User: Which surface does this nanobody cover on its target, a phosphopantetheine-binding protein from Streptomyces?

Target: MINASPVNHEPEQGVVMSQASAESSALERLLEVISDTLEMEVKDGSVSFLGLGGDSLAAIIVAETLREEGLIVEIGDIFSDMPLERVATALQAP

Starting nanobody: QVQLVESGGGLVQAGGSLRLSCAASGRTFDIDFMGWFRQAPGKEREFVAAIYADGPRAYYADSVKGRFTISRDNAKNTVYLQMNSLKPEDTAVYYCAAFEIPRTSSGSLSATYYWGQGTQVTVSS

Folding the sequences together gives this model.
């Protein structure tokens, strides 16, 4: 069917996001930034940054990368044994 | 307590190269990392590259990977940013930064940043 727009033809998926979807999206972004910084695949938010072997410079870089996107988090929240899913809730604080 | 002196900025044509230098002086023994950030007009400051004070481990922003290389002369407390294949979107004020991690038994992490004055890099088409 030629009316099927490409990947941009499903706008409601992104438009109907709820608070739960926004929190899930924040966790997804955090995991992507950490995965890129540590050069590993991280899919599980129940682990911590220290549990992944992250170091202090990597934590700083993650925090700075998120800040560029308008997501604010304390470096100490990242560089800790806090589960990443809990760190992600701090990203949505004002 | 720490002074950072940048050099090497200037005007360069797209596709060209430029090498930035940053020398740290003062109380440099507590510096854990050094790196580069940049800020284009109307944009937020963004991370470019950083390197450990005592090792070769370096990190790069995705936008510069493969084109920029950070290096350090440990004896001189100096870092360099070799910028190759420059693009107009690399135009910015480039700031050297040094990071001090307070020594504490609590394990809490807080970084102190020291900043240079910035050096302009302009890439023309």
């Amino acid at each position: 069917m030629i009316n099927a727009s490409p990947v941009n033809h499903e706008p409601e998926q992104g438009v109907v996001m709820s608070q739960a979807s926004a929190e899930s999206s924040a966790l997804e972004r955090l995991l992507e930034v950490i995965s890129d910084t540590l050069e590993m695949e991280v899919k599980d938010g129940s682990v911590s940054f220290l549990g992944l072997g992250g170091d202090s410079l990597a934590a700083i870089i993650v925090a700075e990368t998120l800040r560029e996107e308008g997501l604010i988090v304390e470096i100490g929240d990242i560089f800790s044994d806090m589960p990443l899913e809990r760190v992600a809730t701090a990203l949505q604080a004002p | 307590q720490v002074q950072l002196v940048e050099s090497g900025g200037g005007l360069v044509q797209a596709g060209g190269s430029l090498r930035l230098s940053c020398a740290a002086s003062g109380r440099t023994f507590d510096i854990d990392f050094m790196g580069w950030f940049r800020q284009a007009p109307g944009k937020e400051r963004e991370f470019v590259a950083a390197i450990y004070a005592d090792g070769p481990r370096a990190y790069y922003a995705d936008s510069v990977k493969g084109r920029f290389t950070i290096s350090r002369d440990n004896a001189k407390n100096t870092v360099y940013l070799q910028m190759n294949s420059l693009k107009p979107e690399d135009t910015a004020v480039y700031y050297c930064a040094a990071f001090e991690i307070p020594r504490t038994s609590s394990g809490s992490l807080s970084a102190t940043y020291y900043w240079g004055q910035g050096t302009q890099v302009t890439v023309s088409s």

Reply: It covers a mostly helical patch, with target Leu57, Ile60 and Ile61 at its hydrophobic center and acidic Asp55 and Glu64 on either side. The binder's CDR1 and CDR2 meet the Leu57 end, its framework lies over the Glu64 end, and CDR3 reaches target Ile75 and Phe79. Numbering is sequential along each chain, with no antibody scheme. All structures and binding effects here are computed, and none is measured experimentally.

User: What does Arg57Lys in CDR2 do?

Reply: It is predicted to strengthen binding, so this design becomes the reference, the best so far, on which new mutations are made and judged. Arginine and lysine are both positive, and each only grazes target Asp55, so the contacts do not explain the gain.

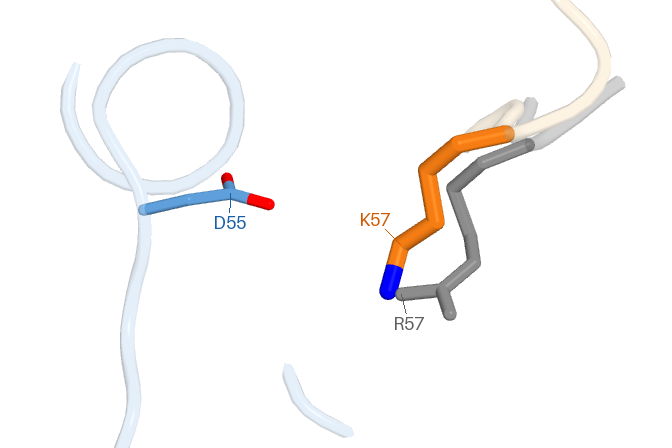
Arg57Lys is shown near target Asp55, with the old side chain gray, the new one orange and the target's residues blue. Here and below, any dashes link polar atoms that lie close in one sampled model; the description keeps to bonds found in a majority of the models.

User: How does Phe33Ile/Tyr52Lys compare?

Reply: Predicted affinity is much lower. In the reference, Phe33 in CDR1 rests against target Ser56, Leu57 and Ile60, while Tyr52 in CDR2 hydrogen-bonds to target Asp55 and touches Leu57. The variant cannot be placed reliably. Lysine might seem suited to an aspartate, but losing both rings probably removes too much packing.

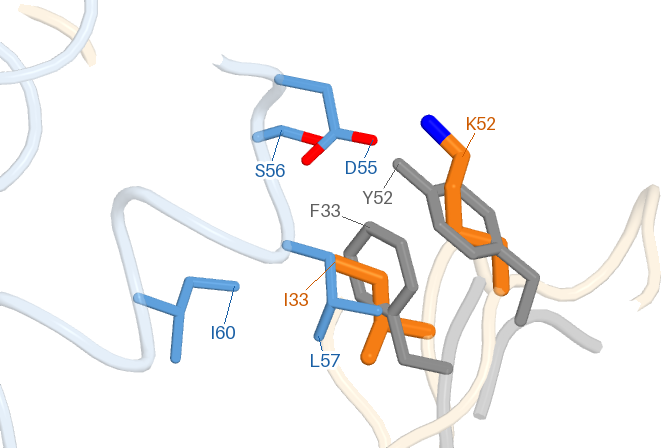
Phe33Ile/Tyr52Lys is shown with target Asp55, Ser56, Leu57 and Ile60.

User: And Ala111Val/Tyr113His, in CDR3?

Reply: The pair is expected to hurt. Valine makes fuller contact with target Ile60 and Ile75 than alanine does, but the shorter histidine loses tyrosine's hydrogen bond to target Glu64. Backbone hydrogen bonds from binder Phe47 to target Glu68 and binder Leu109 to target Gly76 also disappear. These losses seem to outweigh the added packing.

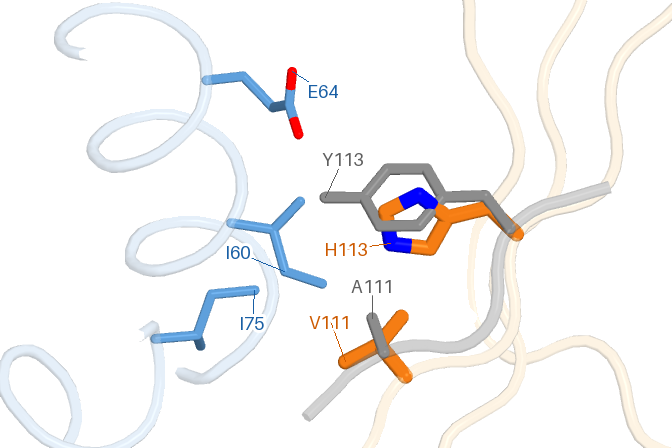
Ala111Val/Tyr113His appears beside target Ile60, Glu64 and Ile75.

User: What about Phe33Ile/Ile101Phe?

Reply: The predicted effect is strongly negative. The binder gives up its CDR1 ring over target Leu57 and gains one in CDR3, where Ile101 only brushes target Ile60. No dependable binding arrangement emerges. Both designs containing Phe33Ile fare badly, which casts suspicion on it, though neither isolates it.

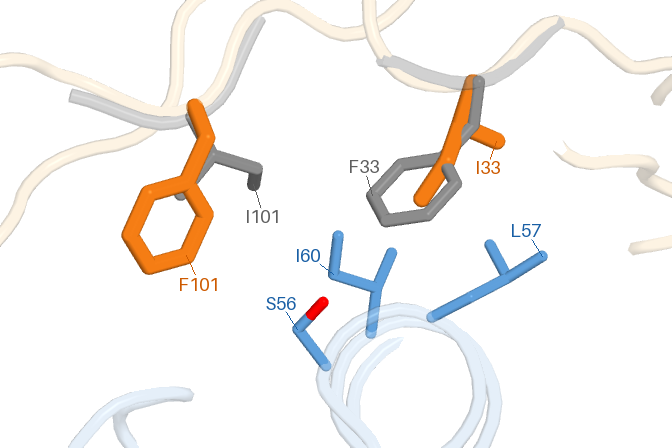
Phe33Ile/Ile101Phe is laid onto the reference pose, with target Ser56, Leu57 and Ile60.

User: What happens with Ala50Trp/Ile51Trp?

Reply: It is expected to reduce affinity sharply. In the reference CDR2, little Ala50 sits against target Leu57, which Ile51 hardly reaches. Two tryptophans probably need more room than is available, although the variant's placement is too uncertain to show a clash.

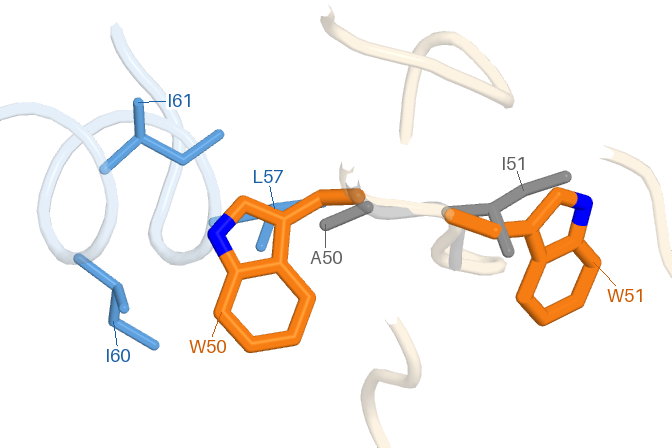
Ala50Trp/Ile51Trp is overlaid on the reference pose, with target Leu57, Ile60 and Ile61.

User: How does Tyr52His/Ala111Leu fare?

Reply: It is predicted to weaken binding, and its contacts are unresolved. Histidine may fall short of target Asp55, tyrosine's hydrogen-bond partner, or leucine may crowd the spot where alanine lightly meets target Ile60 and Ile75. Either mutation could be responsible.

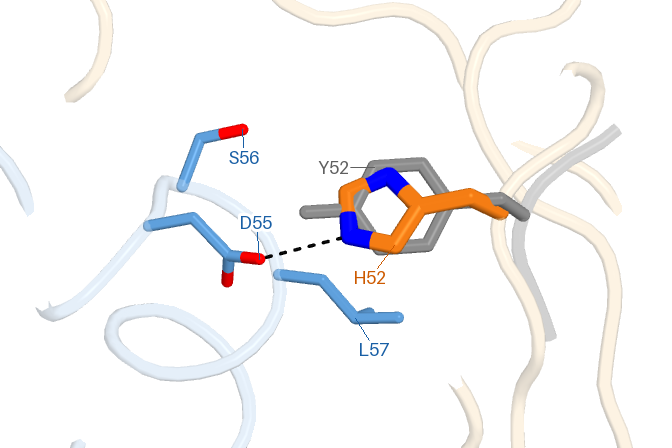
Tyr52His is drawn with target Asp55, Ser56 and Leu57.

User: What does Leu109His do alone?

Reply: Predicted affinity is far lower. Leu109 in CDR3 nestles against target Ser56, Ile75 and Phe79, and its backbone hydrogen-bonds to that of target Gly76. The histidine design has no trustworthy pose, but a polar ring plausibly suits this largely greasy site poorly.

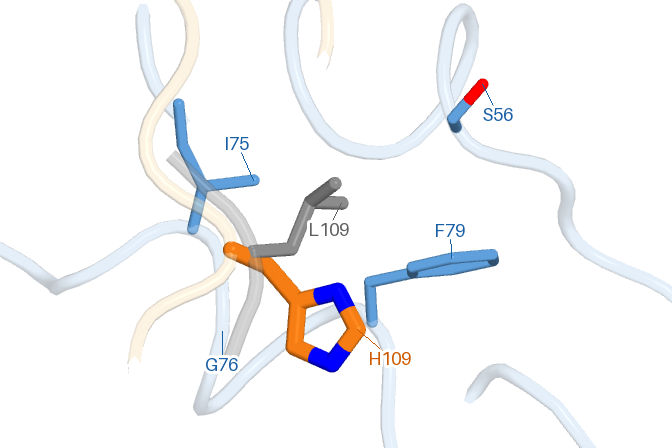
Leu109His is shown among target Ser56, Ile75, Gly76 and Phe79.

User: And Phe33Leu/Tyr113Gly?

Reply: This is expected to hurt badly. Glycine removes the side chain that bonds to target Glu64, and leucine replaces the flat ring against target Ser56, Leu57 and Ile60. The new geometry is uncertain, but the binder probably loses support at both ends of the patch.

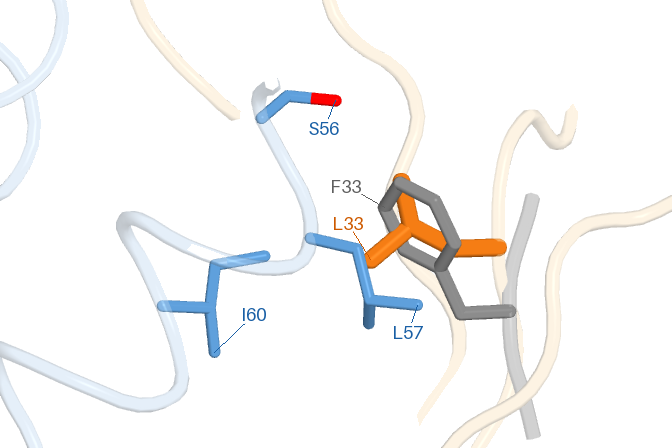
Phe33Leu appears with target Ser56, Leu57 and Ile60.

User: What comes of Phe33His/Leu109Val?

Reply: It is expected to enhance affinity and becomes the reference, with Arg57Lys retained. Binder His33 keeps a ring against target Leu57, gives up Ile60, and hydrogen-bonds to Ser56, which binder Ile101 now also touches. Binder Val109 loses leucine's packing but preserves the backbone bond to target Gly76.

Two like-charge approaches vanish, binder Glu46 to target Glu68 and binder Asp62 to target Asp36, as does the hydrogen bond from binder Tyr59 to target Asp55. The new polar contact and reduced repulsion may both contribute.

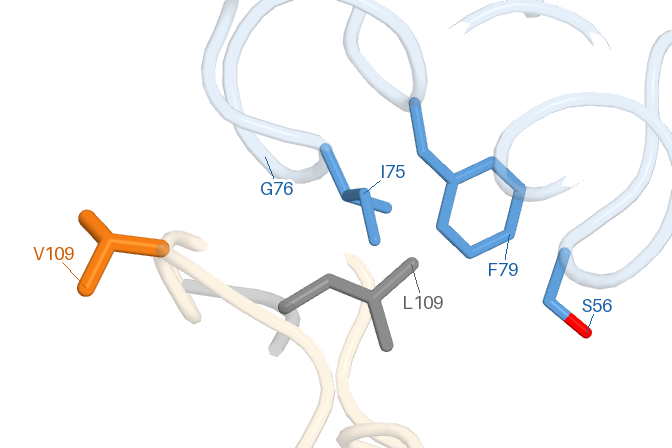
Leu109Val is drawn beside target Ser56, Ile75, Gly76 and Phe79.

User: How about Tyr59Met in CDR2?

Reply: The predicted effect is negative. Methionine still covers target Leu57, Ala58 and Ile61 but misses Thr37, which tyrosine reaches. A new salt bridge between binder Lys65 and target Glu39 apparently does not make up for the broad ring.

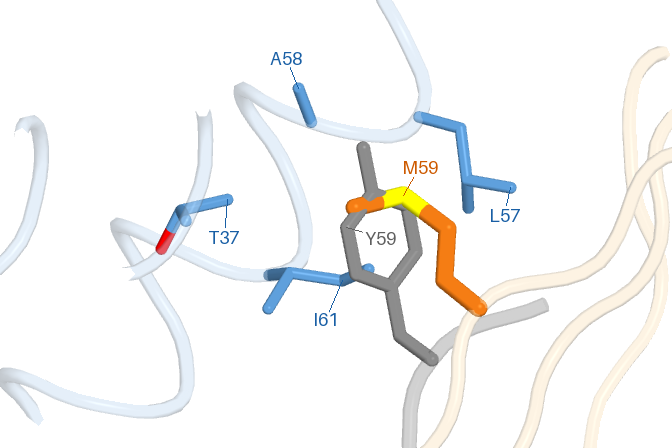
Tyr59Met is shown with target Thr37, Leu57, Ala58 and Ile61.

User: And Ile51Phe/Tyr59Phe?

Reply: Together they are predicted to weaken binding greatly, leaving no reliable pose. Binder position 59 loses only its hydroxyl, which has no hydrogen bond to the target in this reference. Position 51, scarcely touching target Leu57, gains bulk that might distort CDR2. The contacts cannot settle the cause.

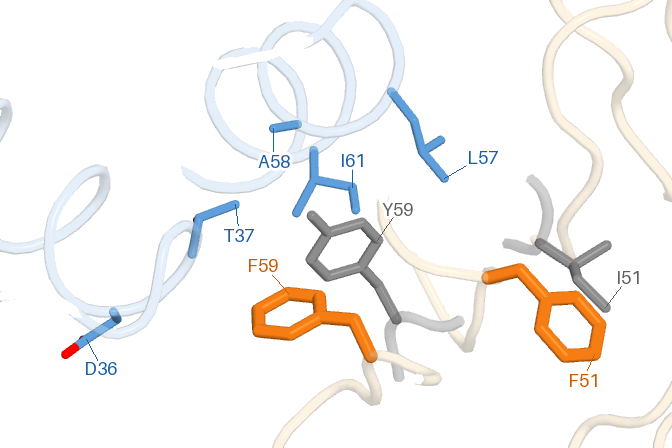
Ile51Phe/Tyr59Phe appears with target Asp36, Thr37, Leu57, Ala58 and Ile61.

User: What does Phe99Ile/Pro102Arg do in CDR3?

Reply: Predicted affinity is higher, and both mutations join the reference. Isoleucine lies against target Ile60 as phenylalanine does, while neither proline nor arginine holds a lasting target contact. Binder Ala111 now meets target Ile75, and binder Tyr59 regains its hydrogen bond to target Asp55, though binder Asp62 again approaches target Asp36. The loop may settle more favorably, but neither mutation can take sole credit.

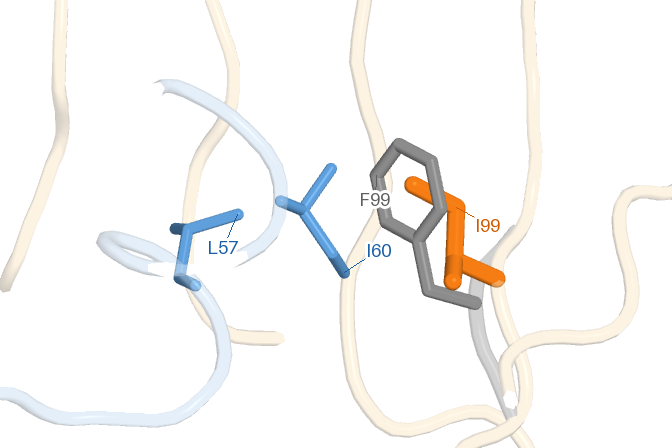
Phe99Ile is shown next to target Leu57 and Ile60.

User: How does Ile99Tyr/Tyr113His compare?

Reply: It is expected to reduce affinity greatly. Binder Tyr99 keeps target Ile60, adding contact with Leu57 and a hydrogen bond to Ser56. However, the nanobody shifts, and position 113 leaves target Glu64 for Leu57. Binder Arg45 loses its salt bridge to target Glu64, and binder Ala50 comes off target Leu57. These losses seem to outweigh both the new contacts and the relief of moving binder Arg45 away from target Arg67.

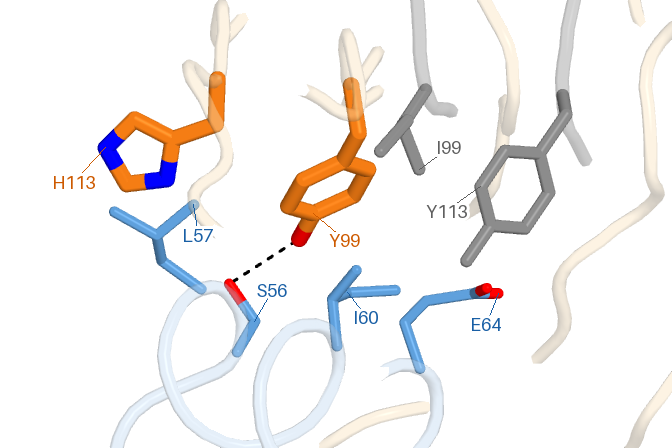
Ile99Tyr/Tyr113His is drawn with target Ser56, Leu57, Ile60 and Glu64.

User: What about the reversion His33Phe?

Reply: Predicted affinity is lower. Phenylalanine recovers contact with target Ile60 but cannot hydrogen-bond to Ser56, and binder Ala111 loses its packing against target Ile75. This isolates the benefit of histidine, suggesting that the site prefers a ring with a polar edge.

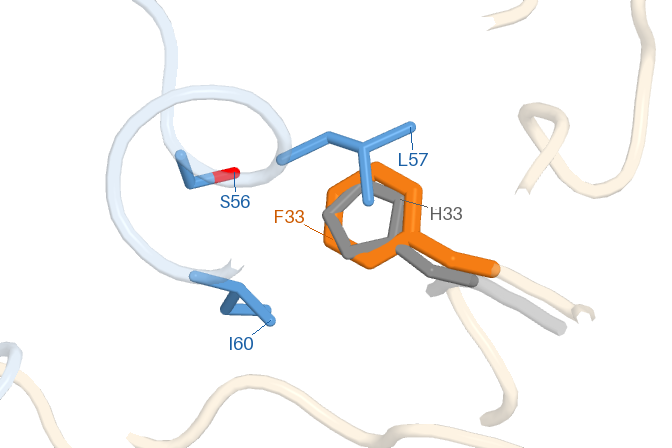
His33Phe appears beside target Ser56, Leu57 and Ile60.

User: And Ile99Pro/Val109Thr?

Reply: The predicted effect is large and negative, with no well-defined complex. In the reference, binder Ile99 touches target Ile60, and binder Val109 now touches target Phe79 while bonding to Gly76. Proline may distort the base of CDR3, and threonine puts a hydroxyl at a hydrophobic contact.

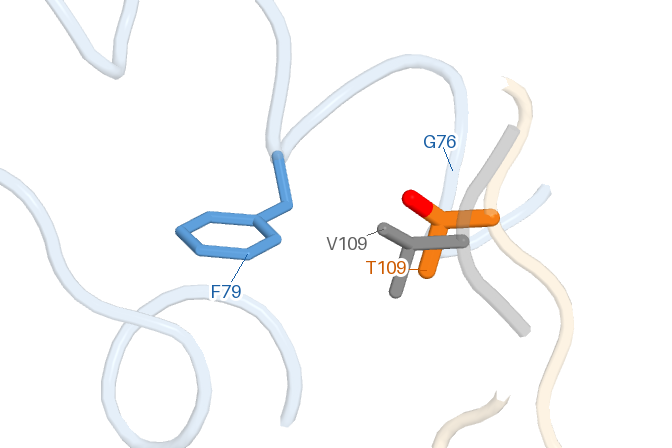
Val109Thr is shown with target Gly76 and Phe79.

User: What does Tyr113Asp do?

Reply: It is predicted to weaken binding severely. The hydrogen bond and packing with target Glu64 give way to a glancing contact with Leu57 as the nanobody moves. Binder Val109 loses its bond to target Gly76, and binder Ala111 leaves target Ile75. Aspartate is probably too short, and its charge may repel the glutamate.

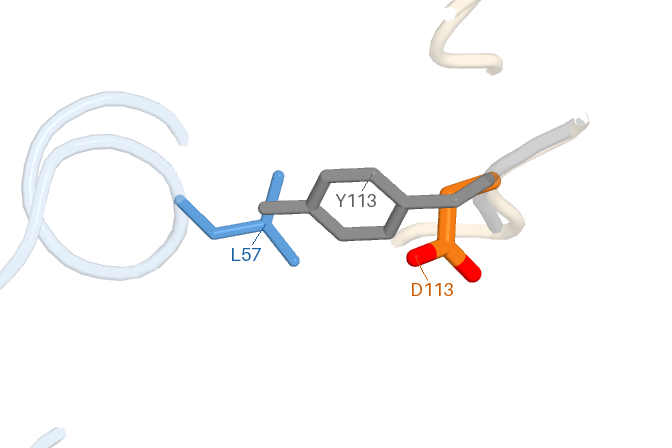
Tyr113Asp is drawn near target Leu57, with the old binder laid onto the new pose.

User: How about Ile99Phe/Ile101Phe?

Reply: Predicted affinity is essentially unchanged, so the reference stays. Binder Phe99 touches target Leu57 as well as Ile60, while Phe101 keeps isoleucine's contacts with target Ser56 and Ile60. Binder Tyr113 also gains target Ile60, and binder Asp62 moves away from target Asp36, but binder Tyr59 loses its bond to target Asp55. The gains and the loss seem to cancel.

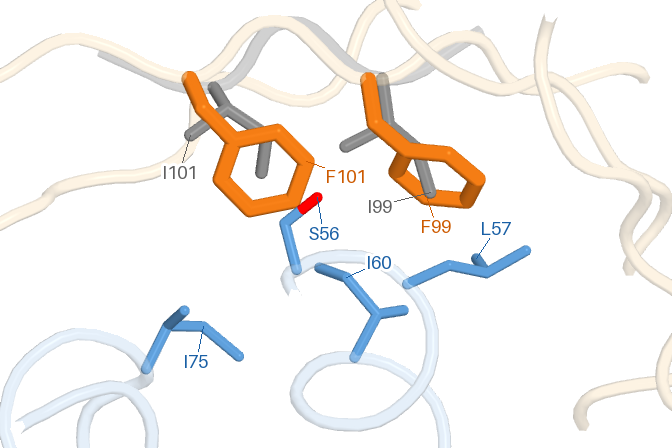
Ile99Phe/Ile101Phe appears with target Ser56, Leu57, Ile60 and Ile75.

User: Which design is best overall?

Reply: It is Phe33His/Arg57Lys/Phe99Ile/Pro102Arg/Leu109Val, with a confidently modelled interface and much higher predicted affinity than the start.

Final nanobody: QVQLVESGGGLVQAGGSLRLSCAASGRTFDIDHMGWFRQAPGKEREFVAAIYADGPKAYYADSVKGRFTISRDNAKNTVYLQMNSLKPEDTAVYYCAAIEIRRTSSGSVSATYYWGQGTQVTVSS

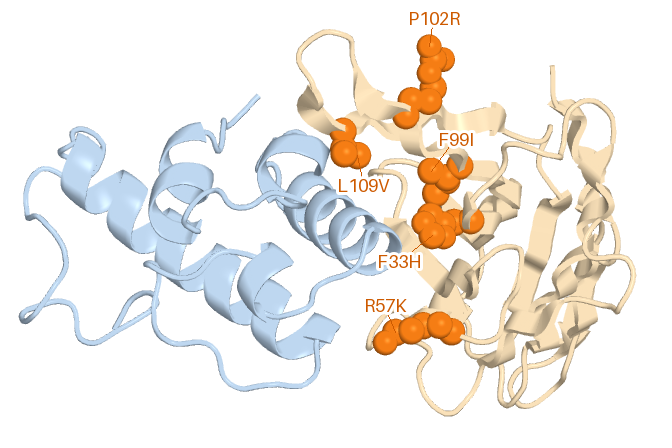
The whole final complex is shown with the target pale blue, the binder pale orange and the side chains that differ from the start as orange spheres.

User: What does this target want from a binder?

Reply: The predictions favor hydrophobic cover over target Leu57, Ile60 and Ile61, with polar partners around it. At binder position 33 they prefer histidine, which pairs ring packing with a hydrogen bond to target Ser56. They favor keeping binder Tyr52 and Tyr59 by target Asp55, and binder Tyr113 by target Glu64. The framework contributes too, with Arg45 and Phe37 at that glutamate and Phe47 on target Ile61, though no mutation tests these.

Binder position 109 appears to need an aliphatic side chain, valine or leucine, near target Phe79, with its backbone bonded to target Gly76. Binder positions 99 and 101 are more tolerant, doing about equally well as two isoleucines or two phenylalanines.

The predictions disfavor binder Asp113, His109 and Met59. Paired mutations also caution, less decisively, against aliphatic residues at 33, bulky rings at 50 and 51, and proline at 99. Extra local packing does not appear worthwhile when it comes at the cost of the bonds to target Glu64 and Gly76.